# Nanobody mutations against a bacterial copper chaperone

The target was a bacterial copper chaperone.

Target sequence: MLTLKVDGMSCNHCVETITKAIHTVDAEAGVQVDLGQGLVNVKSHAASESIKSAISDSGFDVVNAVTSAMH

Starting nanobody, numbered sequentially along the chain: QVQLVESGGGLVQAGGSLRLSCAASGFTSSRGVYAWYRQAPGKEREWVAAITSSRGYTKYADSVKGRFTISRDNAKNTVYLQMNSLKPEDTAVYYCYVLRFDDYWGQGTQVTVSA

Structure prediction before any mutation:
Amino acid sequence: MLTLKVDGMSCNHCVETITKAIHTVDAEAGVQVDLGQGLVNVKSHAASESIKSAISDSGFDVVNAVTSAMH
Amino acid sequence: QVQLVESGGGLVQAGGSLRLSCAASGFTSSRGVYAWYRQAPGKEREWVAAITSSRGYTKYADSVKGRFTISRDNAKNTVYLQMNSLKPEDTAVYYCYVLRFDDYWGQGTQVTVSA
């Protein structure tokens, strides 16, 4: 599970855009967006750099990859 | 104002090659996640290939790996699909797609591969 801190997420449209961006590089990816914390959780076989690149190219800032301790 | 215009489609014999182009205009930036989709008659639109603009990461559908190459020219804000070793099963309308906060679709270009 890859967890990303993403700036610029403020609305439900942002959730759609990020989900579409990830699914454009991995259609089978699991995506969960936490708007309140600015976190995107990704379950994917794609390289993490391709996921980050897709999100950033769709108009958001990927600040950091976060190792999630939350279960 | 925002426009995606595909070109380069046509009729080609099996085993042949075509290069599709998608010119993007009206965008404030060339950044985006770019993709090609295709839709054969009576079938659902299917994803073919994608490329990210800044880092150039590419991904392909299994059915086209090794035969198709997606690429971009950032200066021209144009995305390409080089299609080699074409098969009749590749016959479809090919659509350009870009995701930049909102998504946008081109009008499509017909590719027909004869046996």
């Amino acid at each position: 599970m890859l967890t990303l801190k993403v700036d610029g997420m403020s609305c439900n449209h942002c959730v759609e855009t990020i989900t579409k961006a990830i699914h454009t590089v991995d259609a089978e990816a699991g995506v969960q967006v936490d708007l309140g914390q600015g976190l995107v959780n990704v379950k994917s076989h794609a390289a993490s750099e391709s996921i980050k690149s897709a999100i950033s190219d769709s108009g958001f800032d990927v600040v950091n990859a976060v190792t999630s301790a939350m279960h | 104002q925002v426009q995606l215009v595909e070109s380069g489609g046509g009729l080609v014999q099996a085993g042949g090659s075509l290069r599709l182009s998608c010119a993007a205009s009206g965008f404030t930036s060339s950044r985006g996640v770019y993709a090609w989709y295709r839709q054969a008659p009576g079938k659902e639109r299917e994803w073919v290939a994608a490329i990210t603009s800044s880092r150039g990461y590419t991904k392909y559908a299994d059915s086209v790996k090794g035969r198709f190459t997606i690429s971009r020219d950032n200066a021209k804000n144009t995305v390409y699909l080089q299609m080699n070793s074409l098969k009749p099963e590749d016959t479809a309308v090919y659509y350009c797609y870009v995701l930049r906060f909102d998504d946008y679709w081109g009008q499509g270009t017909q590719v027909t591969v004869s046996a």

All structures and outcomes here were computed, and none was measured in an experiment.

## Mutant 1: D102P

D102P, in CDR3, was predicted to impair binding. The aspartate had hydrogen-bonded to target H13, and with proline the complex could no longer be modelled reliably. Proline cannot make that side-chain bond and also restricts the backbone, so either effect might have contributed. The starting design remained the running best.

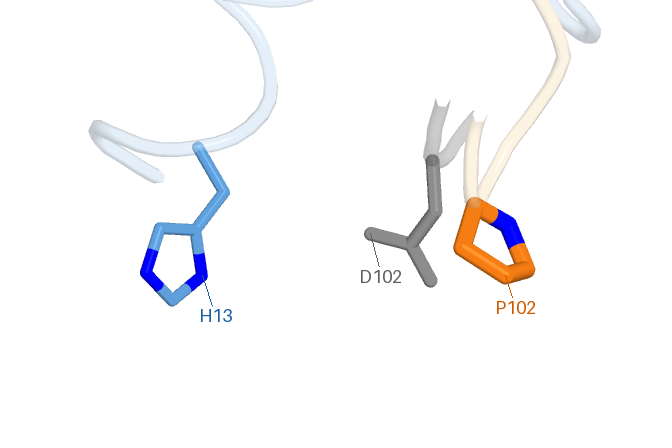
D102P near target H13, with the old side chain in gray, the new one in orange and target residues in blue. The close-ups each come from a single predicted structure, whose polar contacts are dashed; only those that persist from model to model count as bonds in the text.

## Mutant 2: Y57Q, D103T

Y57Q with D103T was less likely to bind, by the model, and was dropped. In CDR2, Y57 had lain across target E49, S50 and S53, whereas glutamine reached only S50, albeit with a hydrogen bond. In CDR3, threonine gave up the salt bridge from D103 to target K20. Either loss could explain the result.

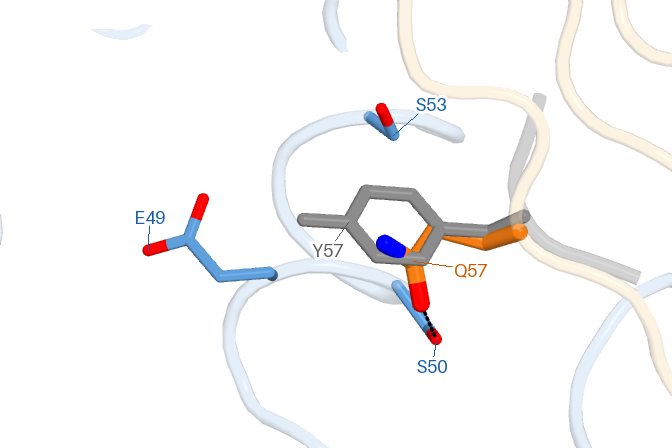
Y57Q beside target E49, S50 and S53.

## Mutant 3: T52S, S54G, R55G

The CDR2 mutations T52S, S54G and R55G were together predicted to be harmful, and were not kept. They removed the hold of T52 on target S53 and A54, the hydrogen bonds from S54 to target D57, and the salt bridge from R55 to target E49. Neither glycine made a lasting contact, and two glycines in a row may also have loosened the loop.

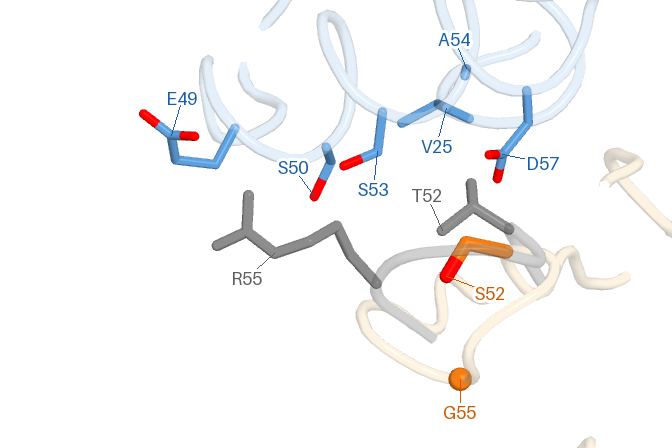
T52S and R55G with target E49, S53, A54 and D57.

## Mutant 4: V33I, S54T, R100P

Combining V33I, S54T and R100P was predicted to impair binding severely, and the mutant was discarded. V33, in CDR1, had rested on target T24 and A54, and S54 had bonded to target D57, while R100 in CDR3 only grazed the surface. No dependable structure emerged for the mutant. Proline may have distorted CDR3, but crowding by either added methyl group was also possible.

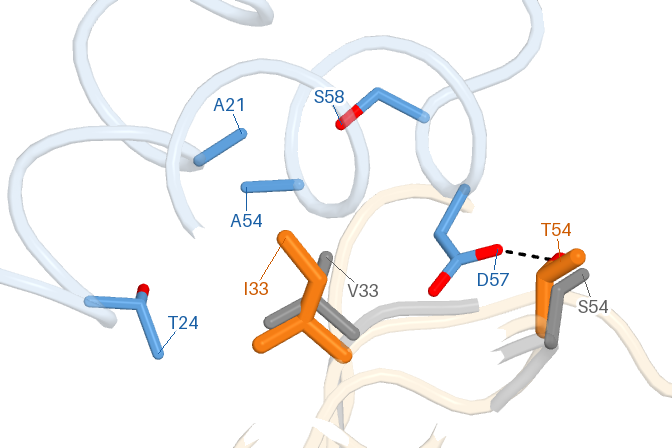
V33I and S54T with target T24, A54 and D57.

## Mutant 5: K59Y

K59Y, in CDR2, was predicted to be harmless but no better, so the starting design stayed. The lysine had scarcely reached target V25, whereas tyrosine packed against V25 and S50 and hydrogen-bonded to the latter. Binder R55 meanwhile came off target S53. The new contacts did not translate into a gain.

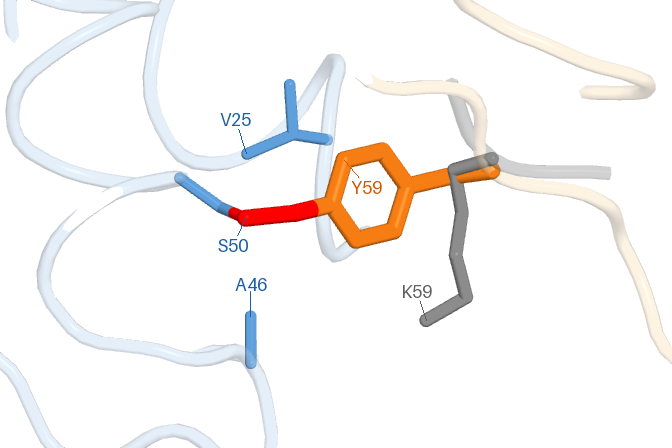
K59Y near target V25 and S50.

## Mutant 6: V33T, D102L

V33T plus D102L lowered predicted binding and was set aside. Threonine, shaped like valine but more polar, kept target T24 and lost A54, and leucine could not hydrogen-bond to target H13. Binder G32 also lost its backbone bond to target D57, and L99 drew away from target T17 and S58. The disturbance thus spread beyond the two mutated sites.

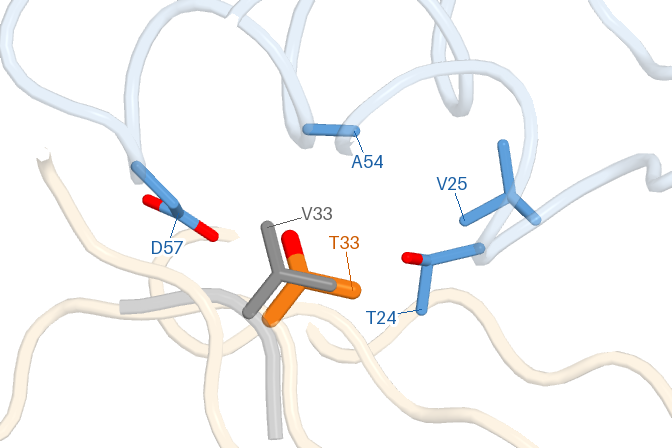
V33T with target T24, V25, A54 and D57.

## Mutant 7: T52N, Y57T

The model made T52N with Y57T less likely to bind, and neither was retained. Both original CDR2 residues had leaned on one target helix, T52 at its S53 and A54, and Y57 at its E49, S50 and S53. The mutant's placement was too uncertain for contacts to be read. Changing both may have left that helix poorly covered.

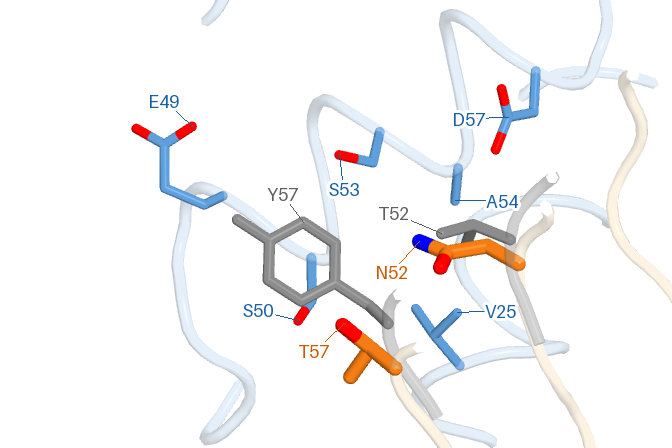
T52N and Y57T facing target E49, S50, S53 and A54.

## Mutant 8: A50G, S53D

A50G and S53D, both in CDR2, were jointly predicted to impair binding, leaving the running best unchanged. Glycine lacked the methyl group that had touched target T24. Aspartate preserved the backbone bond to target D57, but put a negative charge beside that carboxylate where serine had offered a hydrogen bond. Repulsion was a plausible cause, though it was not separated from the lost packing.

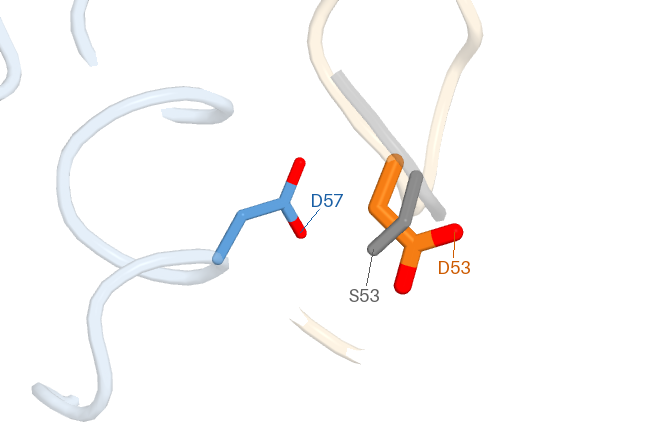
S53D beside target D57.

## Mutant 9: R100Y

R100Y was predicted to improve binding and became the running best. The arginine had merely brushed target D57, S58 and G59, while tyrosine settled against S58 and G59, where a helix runs into a loop. Glycine leaves the backbone exposed, which probably suited a flat ring. Binder V33 also gained contact with target D57, and the gain came even though binder R31 lost its salt bridge to that residue.

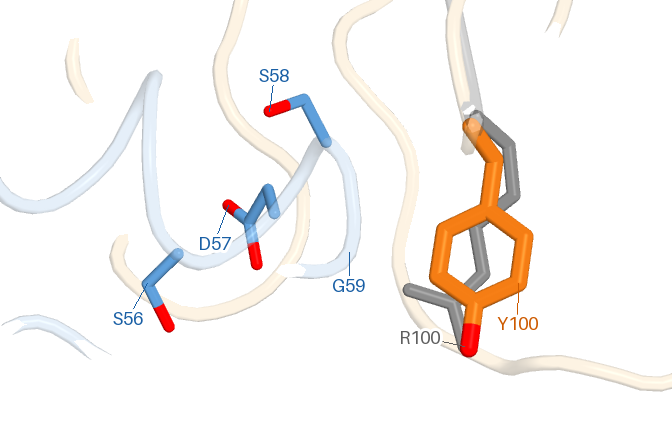
R100Y with target D57, S58 and G59.

## Mutant 10: R31V, Y97W

R31V with Y97W left predicted binding about the same and was not adopted. In CDR1, valine surrendered the arginine's hydrogen bond to the target S56 backbone and most of its contact with D57. In CDR3, the larger tryptophan packed against target T24, although framework W47 lost its bond to that residue's backbone. Gains and losses may have cancelled.

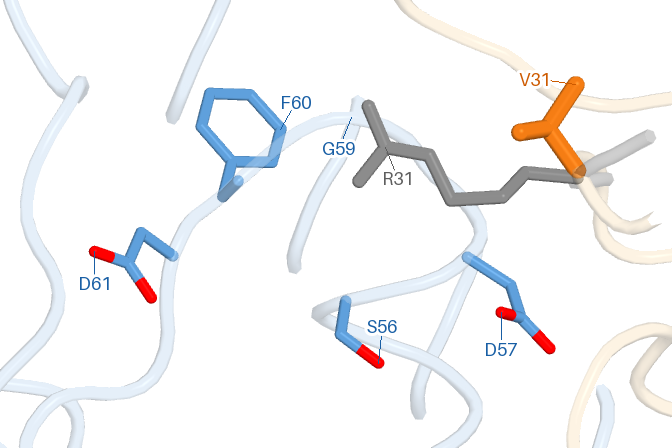
R31V near target S56 and D57.

## Mutant 11: Y100R, F101G, D102S

Y100R, F101G and D102S, made together in CDR3, were predicted to be harmful and were rejected. The reversion undid the tyrosine's packing, glycine removed the phenyl ring from target G59 and F60, and serine did not hold target H13. Backbone bonds from position 101 to target T17 and S58 survived, suggesting that these alone could not sustain the loop's contribution.

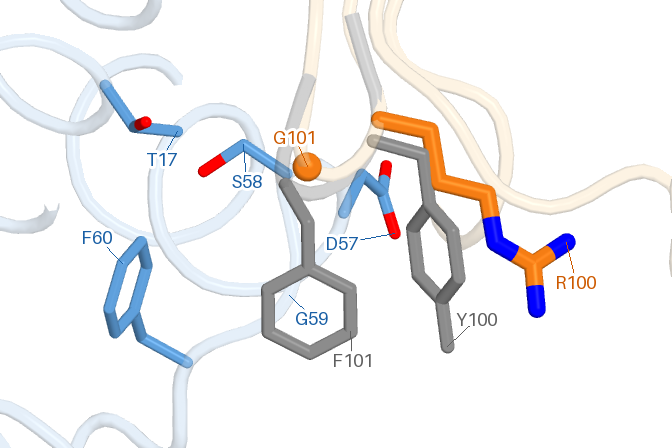
F101G and Y100R with target T17, S58, G59 and F60.

## Mutant 12: L99V, D102Y, D103W

With L99V, D102Y and D103W, the nanobody was more likely to bind, by the model, and all three entered the running best. Valine kept the leucine's contacts with target T17, K20 and A21 but not S58. Tyrosine retained a hydrogen bond to target H13 and added packing against it. Tryptophan traded the K20 salt bridge for a broad contact across target E16, T17 and K20. Covering this helix face may have been worth more than an exposed ion pair, though this mutant could not apportion the credit.

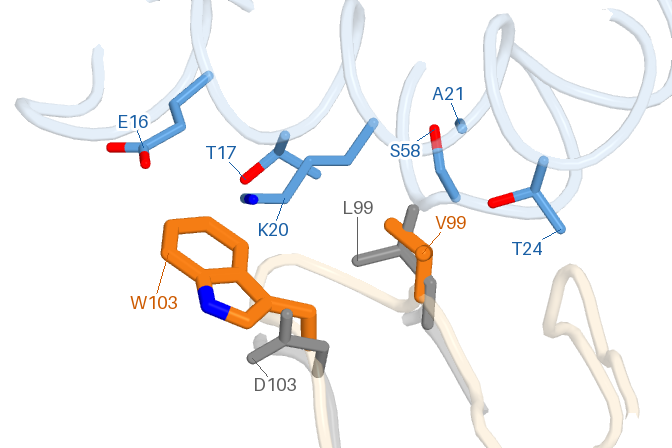
L99V and D103W against target E16, T17, K20 and A21.

## Mutant 13: T52I

T52I was predicted to be neutral, and threonine was kept. Isoleucine gave up the hydrogen bond to target S53 but extended the packing from S53 and A54 to target V25, S50 and D57. Elsewhere, binder Y100 lifted off target S58 and G59, which may have offset the better coverage.

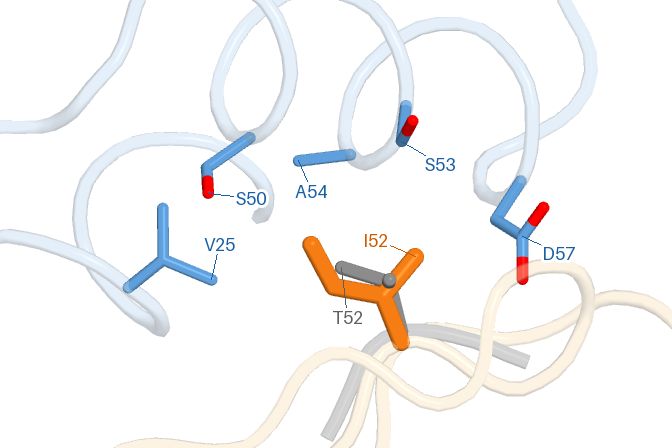
T52I among target V25, S50, S53, A54 and D57.

## Mutant 14: F101H

F101H made little difference to predicted binding and was not carried forward. Histidine kept the backbone bond to target S58 and the packing on G59, lost F60, and switched its other backbone bond from target T17 to H13. A smaller, more polar ring apparently sufficed here.

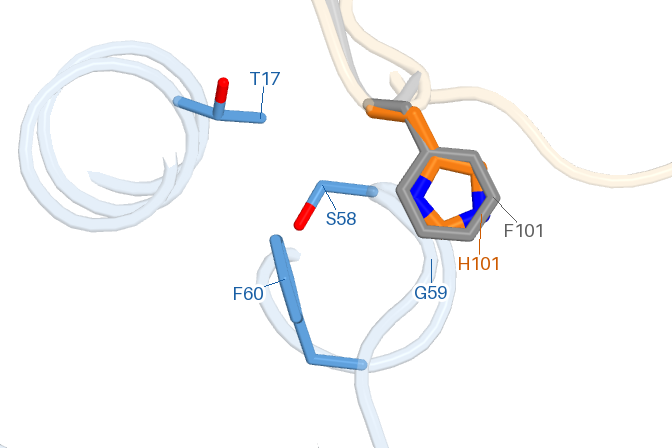
F101H with target T17, S58, G59 and F60.

## Mutant 15: Y57E, F101N, Y102W

Predicted binding fell with Y57E, F101N and Y102W, so the running best stood. Glutamate contacted only target S50, and binder T52 lost its hold on target S53 and A54. Asparagine retained just the backbone bond to target S58, while tryptophan packed on target H13 without the tyrosine's hydrogen bond. With contacts lost in both CDR2 and CDR3, no single mutation could be blamed.

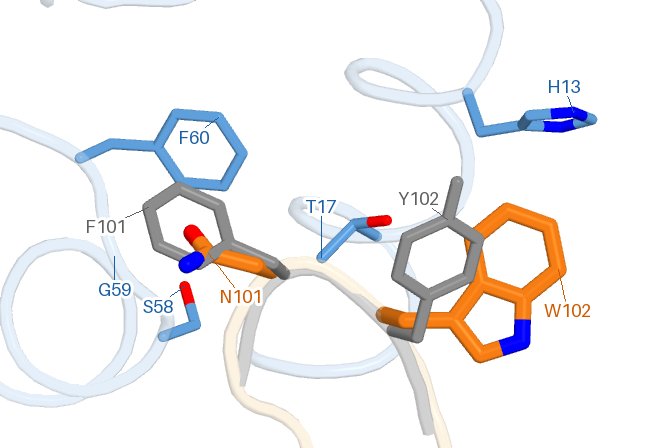
F101N and Y102W with target H13, S58, G59 and F60.

## Mutant 16: V33L, S53G, Y57Q

V33L, S53G and Y57Q were predicted to impair binding as a set, and were left behind. Leucine reached target A21 but left D57, glycine kept only its backbone bond to target D57, and glutamine replaced the tyrosine's broad packing with a bond to target S50. Binder T52 and S54 lost hydrogen bonds too, suggesting that CDR2 as a whole sat less snugly.

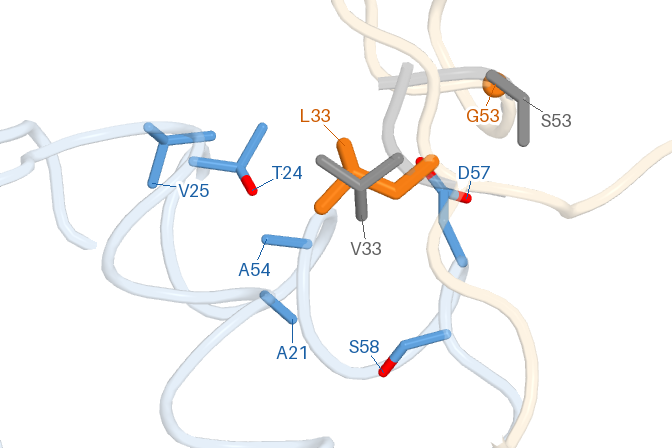
V33L and S53G with target A21, T24, A54 and D57.

## Mutant 17: V99L

Restoring leucine with V99L was predicted to be harmful, and valine stayed. Leucine regained target S58, but binder W103 lost target T17 and binder S53 lost its side-chain bond to target D57. This single reversion showed that the model preferred valine in the aromatic-rich loop, perhaps because the shorter side chain let W103 settle onto the helix.

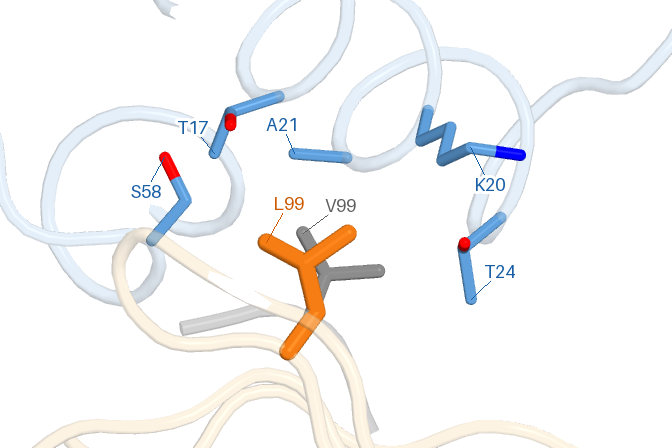
V99L among target T17, K20, A21 and S58.

## Mutant 18: G32K, K59Y

G32K together with K59Y was predicted to be helpful, and the pair joined the running best. In CDR1, lysine kept the glycine's backbone bond to target D57 and added no side-chain contact. Y59 again packed on target V25 and S50 and hydrogen-bonded to S50, while binder V99 lost target T17 and K20.

K59Y alone had been neutral, but with a different CDR3, so the gain could not be assigned to G32K. The lysine's charge might have complemented the nearby acidic target residues, though the contacts did not establish this.

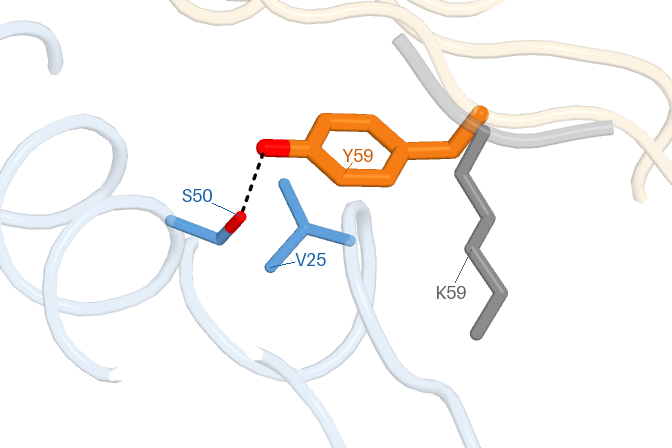
K59Y against target V25 and S50.

## Mutant 19: R31S, R55G

R31S with R55G was far less likely to bind, by the model, and was discarded. R31 had been bonding to the target S56 backbone and forming a salt bridge with target D61, and serine kept only the packing on target D57. R55 had hardly touched the target, yet binder T52 and Y57 lost contact with target A54 and S50, respectively. Losing two positive charges near an acidic surface, or loosening CDR2 with glycine, could each have contributed.

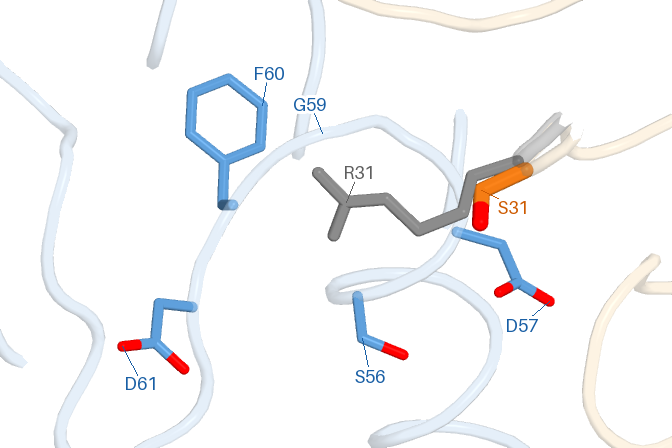
R31S near target S56, D57 and D61.

## What this target wants from a binder

The best design was mutant 18, which carried G32K, K59Y, L99V, R100Y, D102Y and D103W. It had a confidently modelled interface and was predicted to bind far better than the start.

Final sequence: QVQLVESGGGLVQAGGSLRLSCAASGFTSSRKVYAWYRQAPGKEREWVAAITSSRGYTYYADSVKGRFTISRDNAKNTVYLQMNSLKPEDTAVYYCYVVYFYWYWGQGTQVTVSA

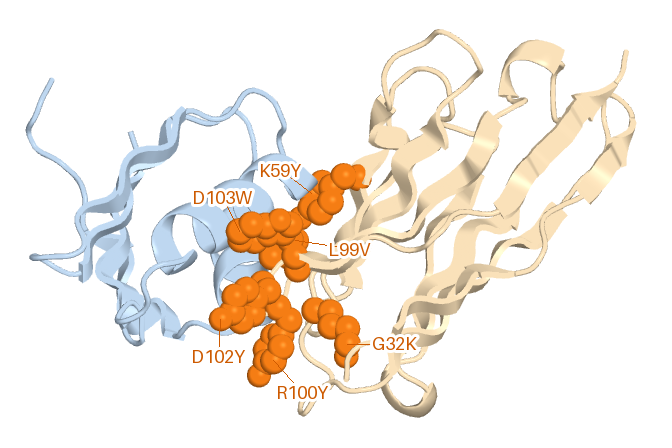
The final complex, with the target in pale blue, the binder in pale orange and side chains that differ from the start as orange spheres.

The predictions favored an aromatic CDR3, with Y100 on target S58 and G59, F101 on target G59 and F60, Y102 on target H13, and W103 across target E16, T17 and K20. Position 101 also anchored the loop through backbone bonds and accepted histidine. Beside these rings, valine was preferred to leucine at 99.

Around target D57, the favored design offered hydrogen bonds from the backbones of binder residues 32, 53 and 54 and the S54 hydroxyl, with R31 reaching target S56 and D61. Binder V33 and A50 supplied small nonpolar contacts to target T24, and W47 bonded to its backbone. Along the helix from target E49 to A54, the model liked threonine or isoleucine at binder position 52 and tyrosine at 57, with a second tyrosine at 59 bridging target V25 and S50 in the best design.

The predictions argued against proline in CDR3, an acidic residue next to target D57, new glycines in CDR2, and smaller polar replacements for Y57. Most of these warnings came from combined mutations, so they were less certain than the single-mutation evidence for Y100 and V99 and against P102.